The binder covered a long, mostly helical surface of protein FliT from Andreprevotia, where aromatic and aliphatic side chains lay among polar and charged ones.

Target sequence: MAVPDVSIIVQAMHALAARFNEAVSRGDWQAVFDAMPQWQVLQGQLRDIDWQAMAPAQRDALAQSLRNLQTLVDGLAEHAEAWRPELAALLQGSTTSSKLQQAYR

Starting minibinder, 68 residues: MTKEELLELLEELIERMREKKKEAREIAEEIEESGGASEDAKNVVRIYFMMSDRFEEAIEILKKKIKA

This is the structural model for those sequences.
Amino acid sequence: MAVPDVSIIVQAMHALAARFNEAVSRGDWQAVFDAMPQWQVLQGQLRDIDWQAMAPAQRDALAQSLRNLQTLVDGLAEHAEAWRPELAALLQGSTTSSKLQQAYR
Amino acid sequence: MTKEELLELLEELIERMREKKKEAREIAEEIEESGGASEDAKNVVRIYFMMSDRFEEAIEILKKKIKA
């Protein structure tokens, strides 16, 4: 048996993405930046998998794992989107200054 | 699921990640225009973009390996 276990790799990616969401929620940006290289290691391991040997049930499990991972990326999107009301308020407060800058562009 | 169905999912996920990267860039532009956004906002958007980009890259690897 020479096929690496893709479920372990994707499970580790999921755990890493969950760690990023938790770190973001507490404002620990450095924890994310310090751990991002681990993603690249896991990503590199995907190249070693014998994907042609995957059974239909393994493809189903992979598909579900990828959808779960996307949900964690959606969590990061939600954190970023939460800033938009504050950004809009800042932009409204500096409207005159922004219009003057735009006029000289 | 069939191999083809999995490949279709991978293509959909790639497109979703590209849309997320575009959204992250739009928020980053709003941050730059605001002039007063906190470092927290900058870091969250950066992480959102990075993660979308890294997930897209991983899916591209999967797609190429499954097609091969």

The binder's first helix ran along the target from R59 to L90, while its second met a largely hydrophobic stretch that included the target's W29, F33, W39 and W51. Structures and outcomes alike came from computation, and no affinity was measured. Each candidate was made from the best design so far and compared with it.

## Candidate 1: Y48->K

Given Y48->K, the binder was predicted to bind worse. On the second helix, the tyrosine had rested against the target's L76, A77 and A80. Lysine exchanged that packing for a salt bridge to target E81, apparently poor compensation for uncovering a nonpolar patch.

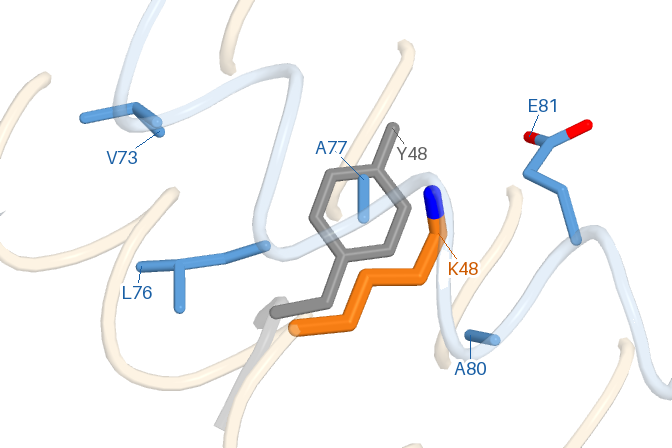
Y48->K with target V73, L76, A77, A80 and E81; the old side chain is gray, the new one orange and the target's residues blue. Each close-up shows one of several predicted models, with close polar atoms joined by dashes; a bond that most other predictions lack is treated as absent in the text.

## Candidate 2: A41->F and S52->F

Against the best design so far, the variant with A41->F and S52->F ranked far lower for predicted binding. Both second-helix rings added contacts: F41 kept target W83 and reached L87, while F52 lay against target V73 and A77. Binder K20 lost its packing with target V73. Crowding was plausible, although neither substitution was tested alone.

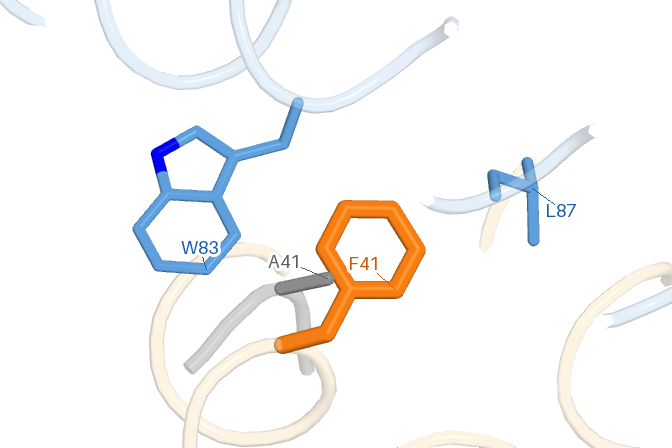
A41->F with target W83 and L87.

## Candidate 3: A37->V

The A37->V variant's modelled grip was looser than before. This loop alanine had grazed target L87 and L90, and valine settled against L87. The contacts did not explain the decline.

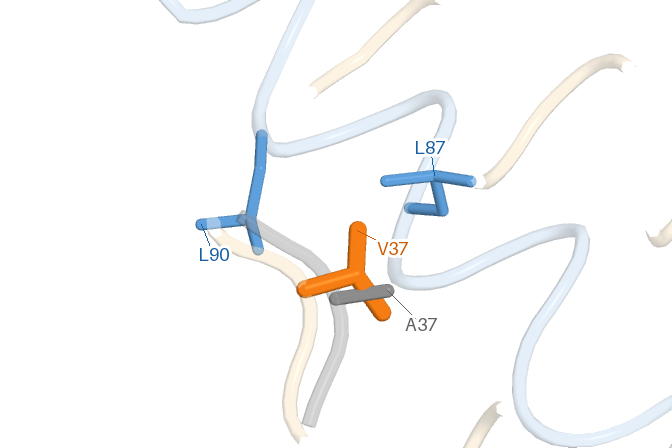
A37->V with target L87 and L90.

## Candidate 4: E26->D and N43->Q

With E26->D and N43->Q, affinity was expected to decrease. On the first helix, the shorter aspartate lost the salt bridge to target R84. On the second, glutamine kept target W29 and added F33, but nearby binder D40 lost its hydrogen bond to W29. Either polar loss could have contributed.

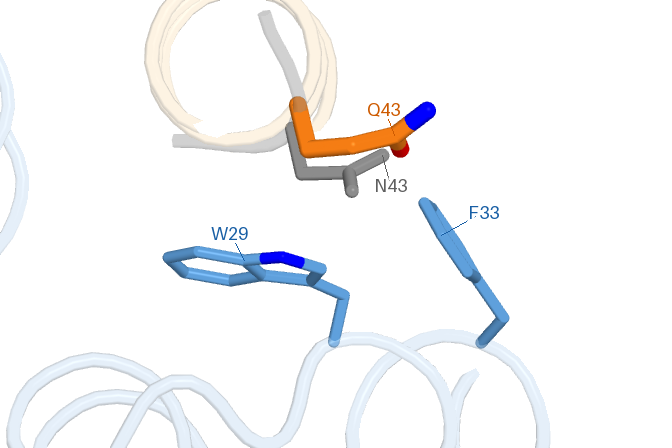
N43->Q with target W29 and F33.

## Candidate 5: L13->R and S34->K

When the binder took on L13->R and S34->K, its predicted engagement was greatly impaired. Within the first helix, arginine kept target Q70 but lost L66, and position 34 shifted from target L90 to L91. Placing charges beside leucines may have been costly, but the two effects could not be separated.

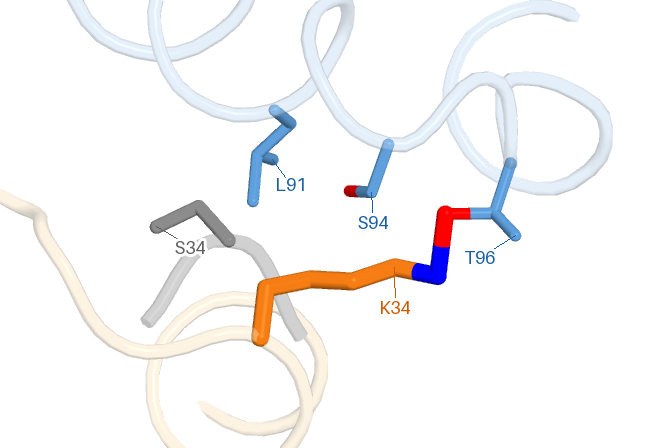
S34->K with target L91, S94 and T96, the old binder laid onto the new pose.

## Candidate 6: E57->W

Given E57->W, the binder was predicted to bind about as well as before, and the substitution was not kept. The second-helix glutamate had hydrogen-bonded to target Q43, whereas tryptophan leaned against it, apparently an even trade.

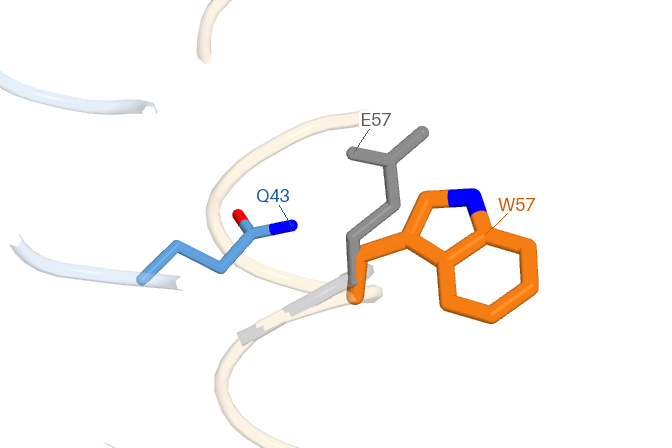
E57->W with target Q43.

## Candidate 7: L13->Y

The L13->Y variant ranked below the best design so far for computed binding. Tyrosine retained target L66 and Q70 and reached R67, but binder L9 and R16 lost their packing against R67 and Q70, respectively. The larger ring seemed to gain ground at its neighbours' expense.

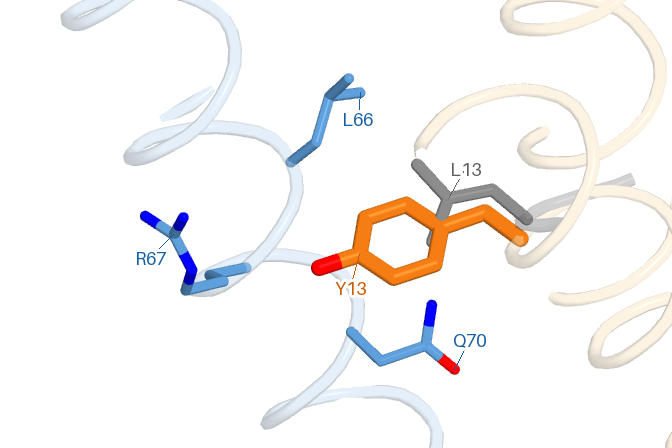
L13->Y with target L66, R67 and Q70.

## Candidate 8: M51->L

The M51->L variant's predicted hold on the target was looser. Midway along the second helix, leucine kept methionine's contacts with target F20, W39 and L76 and added V73, so the contacts offered no explanation. A flexible, unbranched chain may simply have fitted this pocket better.

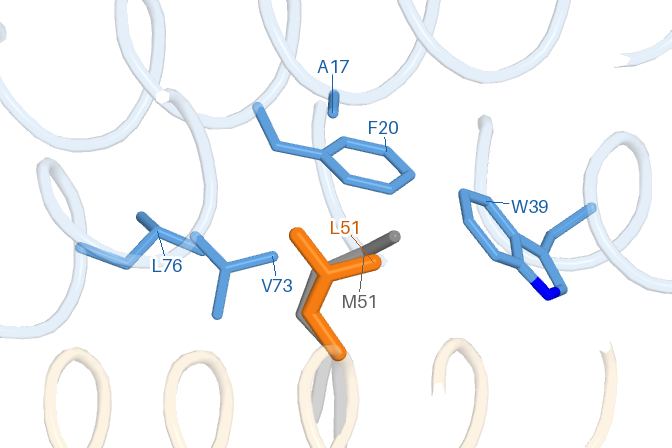
M51->L with target A17, F20, W39, V73 and L76.

## Candidate 9: L13->E

After L13->E, affinity was expected to fall. Glutamate lost target L66 and only brushed Q70, and binder F55 also lost its packing against Q70. Together with the arginine and tyrosine variants, this suggested a preference for an uncharged side chain of modest size.

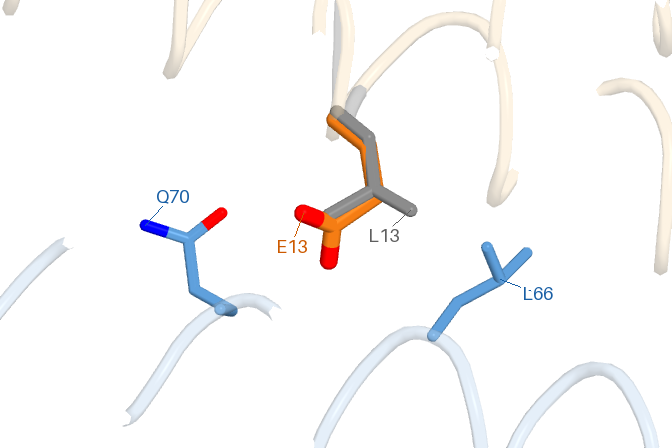
L13->E with target L66 and Q70.

## Candidate 10: E57->K and A58->T

Once the binder took on E57->K and A58->T, its predicted engagement was enhanced, and both second-helix substitutions were carried forward. Lysine gave up the hydrogen bond from position 57 to target Q43. Where alanine had merely rested against Q43, threonine hydrogen-bonded to target W39 and Q43 and touched M13. Its combination of hydroxyl and methyl groups probably suited this mixed site, although no variant isolated its effect.

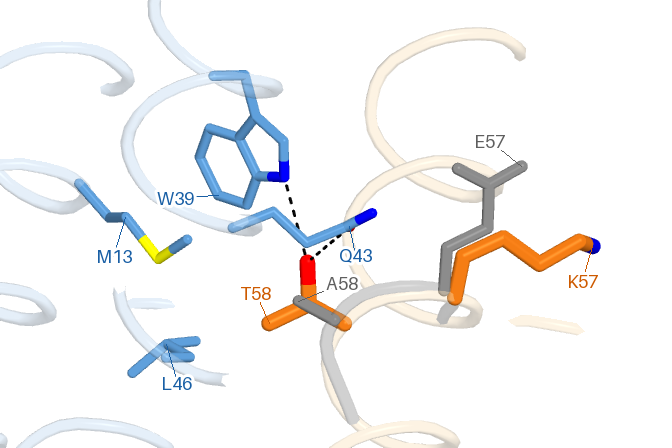
A58->T and E57->K with target M13, W39, Q43 and L46.

## Candidate 11: L62->I

Given L62->I, the binder was predicted to bind better, making this the best design so far. Near the end of the second helix, isoleucine kept target L46 and W51 but lost L66. Elsewhere, binder M1 gained a backbone hydrogen bond with target P56, and binder E30 met target L87. The local contacts did not explain the gain, which may have reflected a small change in seating.

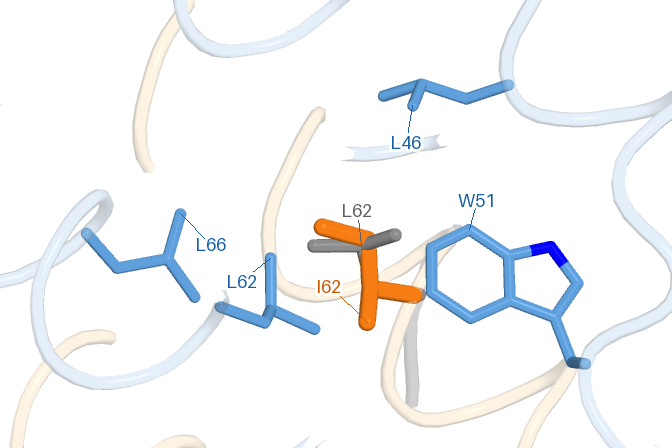
Binder L62->I with the target's L46, W51, L62 and L66.

## Candidate 12: E30->S

Compared with the best design so far, the E30->S variant ranked lower for predicted binding. The first-helix glutamate had formed a salt bridge with target R84 and lain against L87, while serine only grazed target L90. New hydrogen bonds from binder S38 to target E86 apparently failed to offset the lost charge and reach.

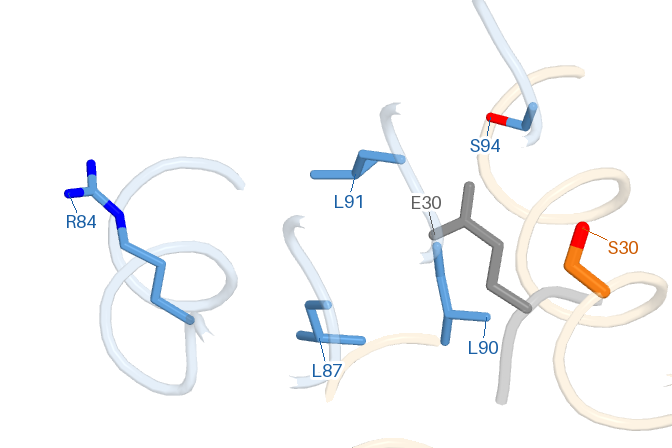
E30->S with target R84, L87, L90, L91 and S94.

## Candidate 13: E26->S and G36->S

With E26->S and G36->S, the modelled grip was looser than before. Binder E26 by now only skimmed target R84, and its replacement found no steady partner. In the loop, position 36 traded a glancing contact with target L90 for others with L87 and L91. These marginal contacts explained little, though glycine's backbone freedom may have mattered.

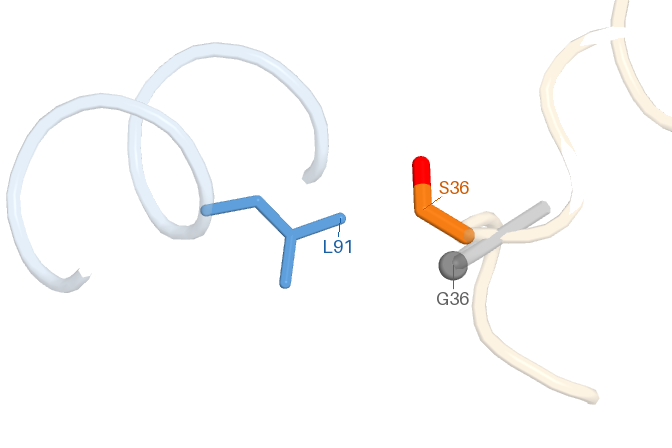
G36->S with target L91.

## Candidate 14: S38->P and V44->S

Following S38->P and V44->S, affinity was expected to increase, and both were carried forward. In the loop, proline packed against target W83, which serine had scarcely reached. On the second helix, S44 kept target W29 and replaced valine's packing against H79 and A80 with a hydrogen bond to the A80 backbone. A stiffer loop, the proline's aromatic contact or the new bond could each have helped.

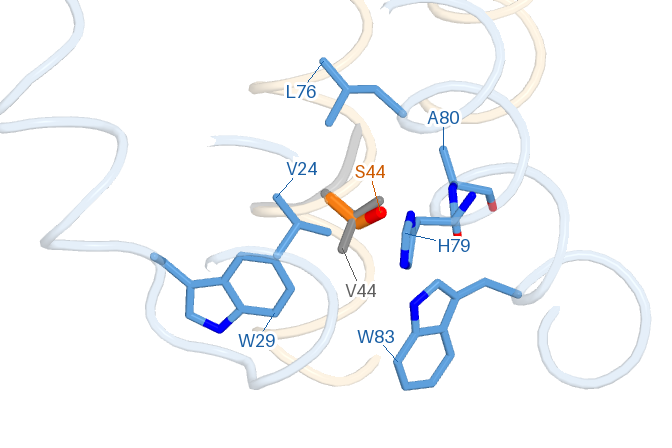
V44->S with target V24, W29, L76, H79, A80 and W83.

## Candidate 15: L13->V and R54->Y

When the binder took on L13->V and R54->Y, its predicted engagement was roughly preserved, and neither was kept. Valine held target Q70 but lost L66. On the second helix, tyrosine covered target M36, W39 and Q40 as arginine had, without the hydrogen bond to Q40. Both substitutions may have been tolerated, or their effects may have cancelled.

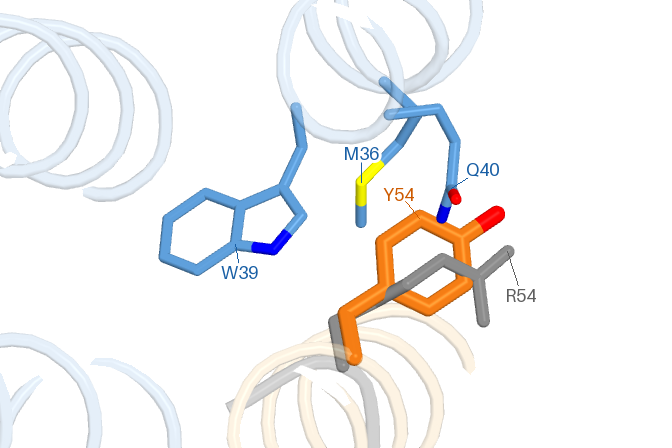
R54->Y with target M36, W39 and Q40.

## Candidate 16: M1->Y and A37->L

Given M1->Y and A37->L, the binder was predicted to bind worse. The terminal tyrosine gained a hydrogen bond to target R67 but lost the backbone bond with P56. The loop leucine spread across target W83, E86, L87 and L90, while binder K20 lost its salt bridge to target D74. As with valine, extra bulk at position 37 may have been unhelpful, though here it was not isolated.

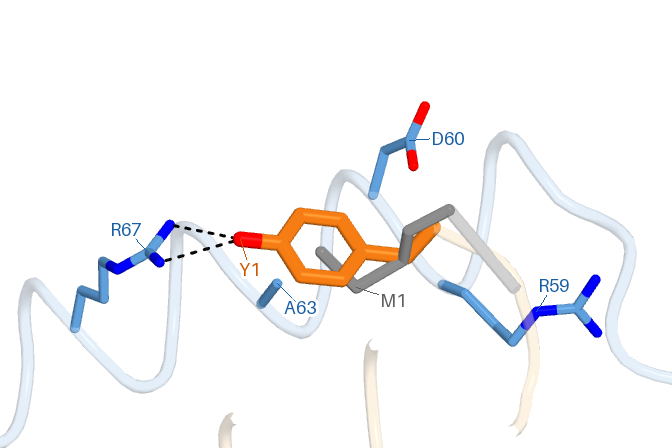
M1->Y with target R59, D60, A63 and R67.

## What the predictions favored

The best design overall was candidate 14, which carried S38->P, V44->S, E57->K, A58->T and L62->I. It ranked far above the start for predicted binding, and its interface was modelled with confidence.

Final sequence: MTKEELLELLEELIERMREKKKEAREIAEEIEESGGAPEDAKNSVRIYFMMSDRFEKTIEIIKKKIKA

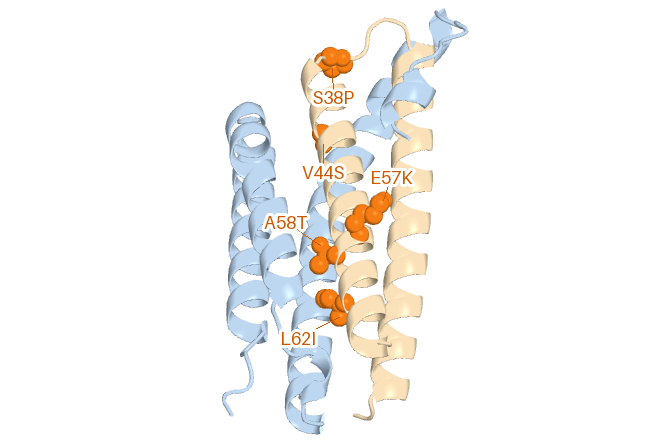
The whole final complex, with the target pale blue, the binder pale orange and side chains that differ from the start as orange spheres.

The modelled interface rested on a hydrophobic strip of binder I47, Y48, M51, F55 and I62, supported by L9 and L13. The predictions favored tyrosine over lysine at 48, methionine over leucine at 51, isoleucine over leucine at 62, and an aliphatic side chain at 13. Around that strip, they favored glutamate at 30 facing target R84, and two pairs tested only together: proline at 38 with a hydrogen-bonding serine at 44, and lysine at 57 with a hydrogen-bonding threonine at 58.

They disfavored charge or an aromatic ring at binder position 13, larger side chains at 37, and paired phenylalanines at 41 and 52. On this surface, the predictions favored keeping the nonpolar patches covered and placing small polar groups beside hydrogen-bond partners over adding bulk.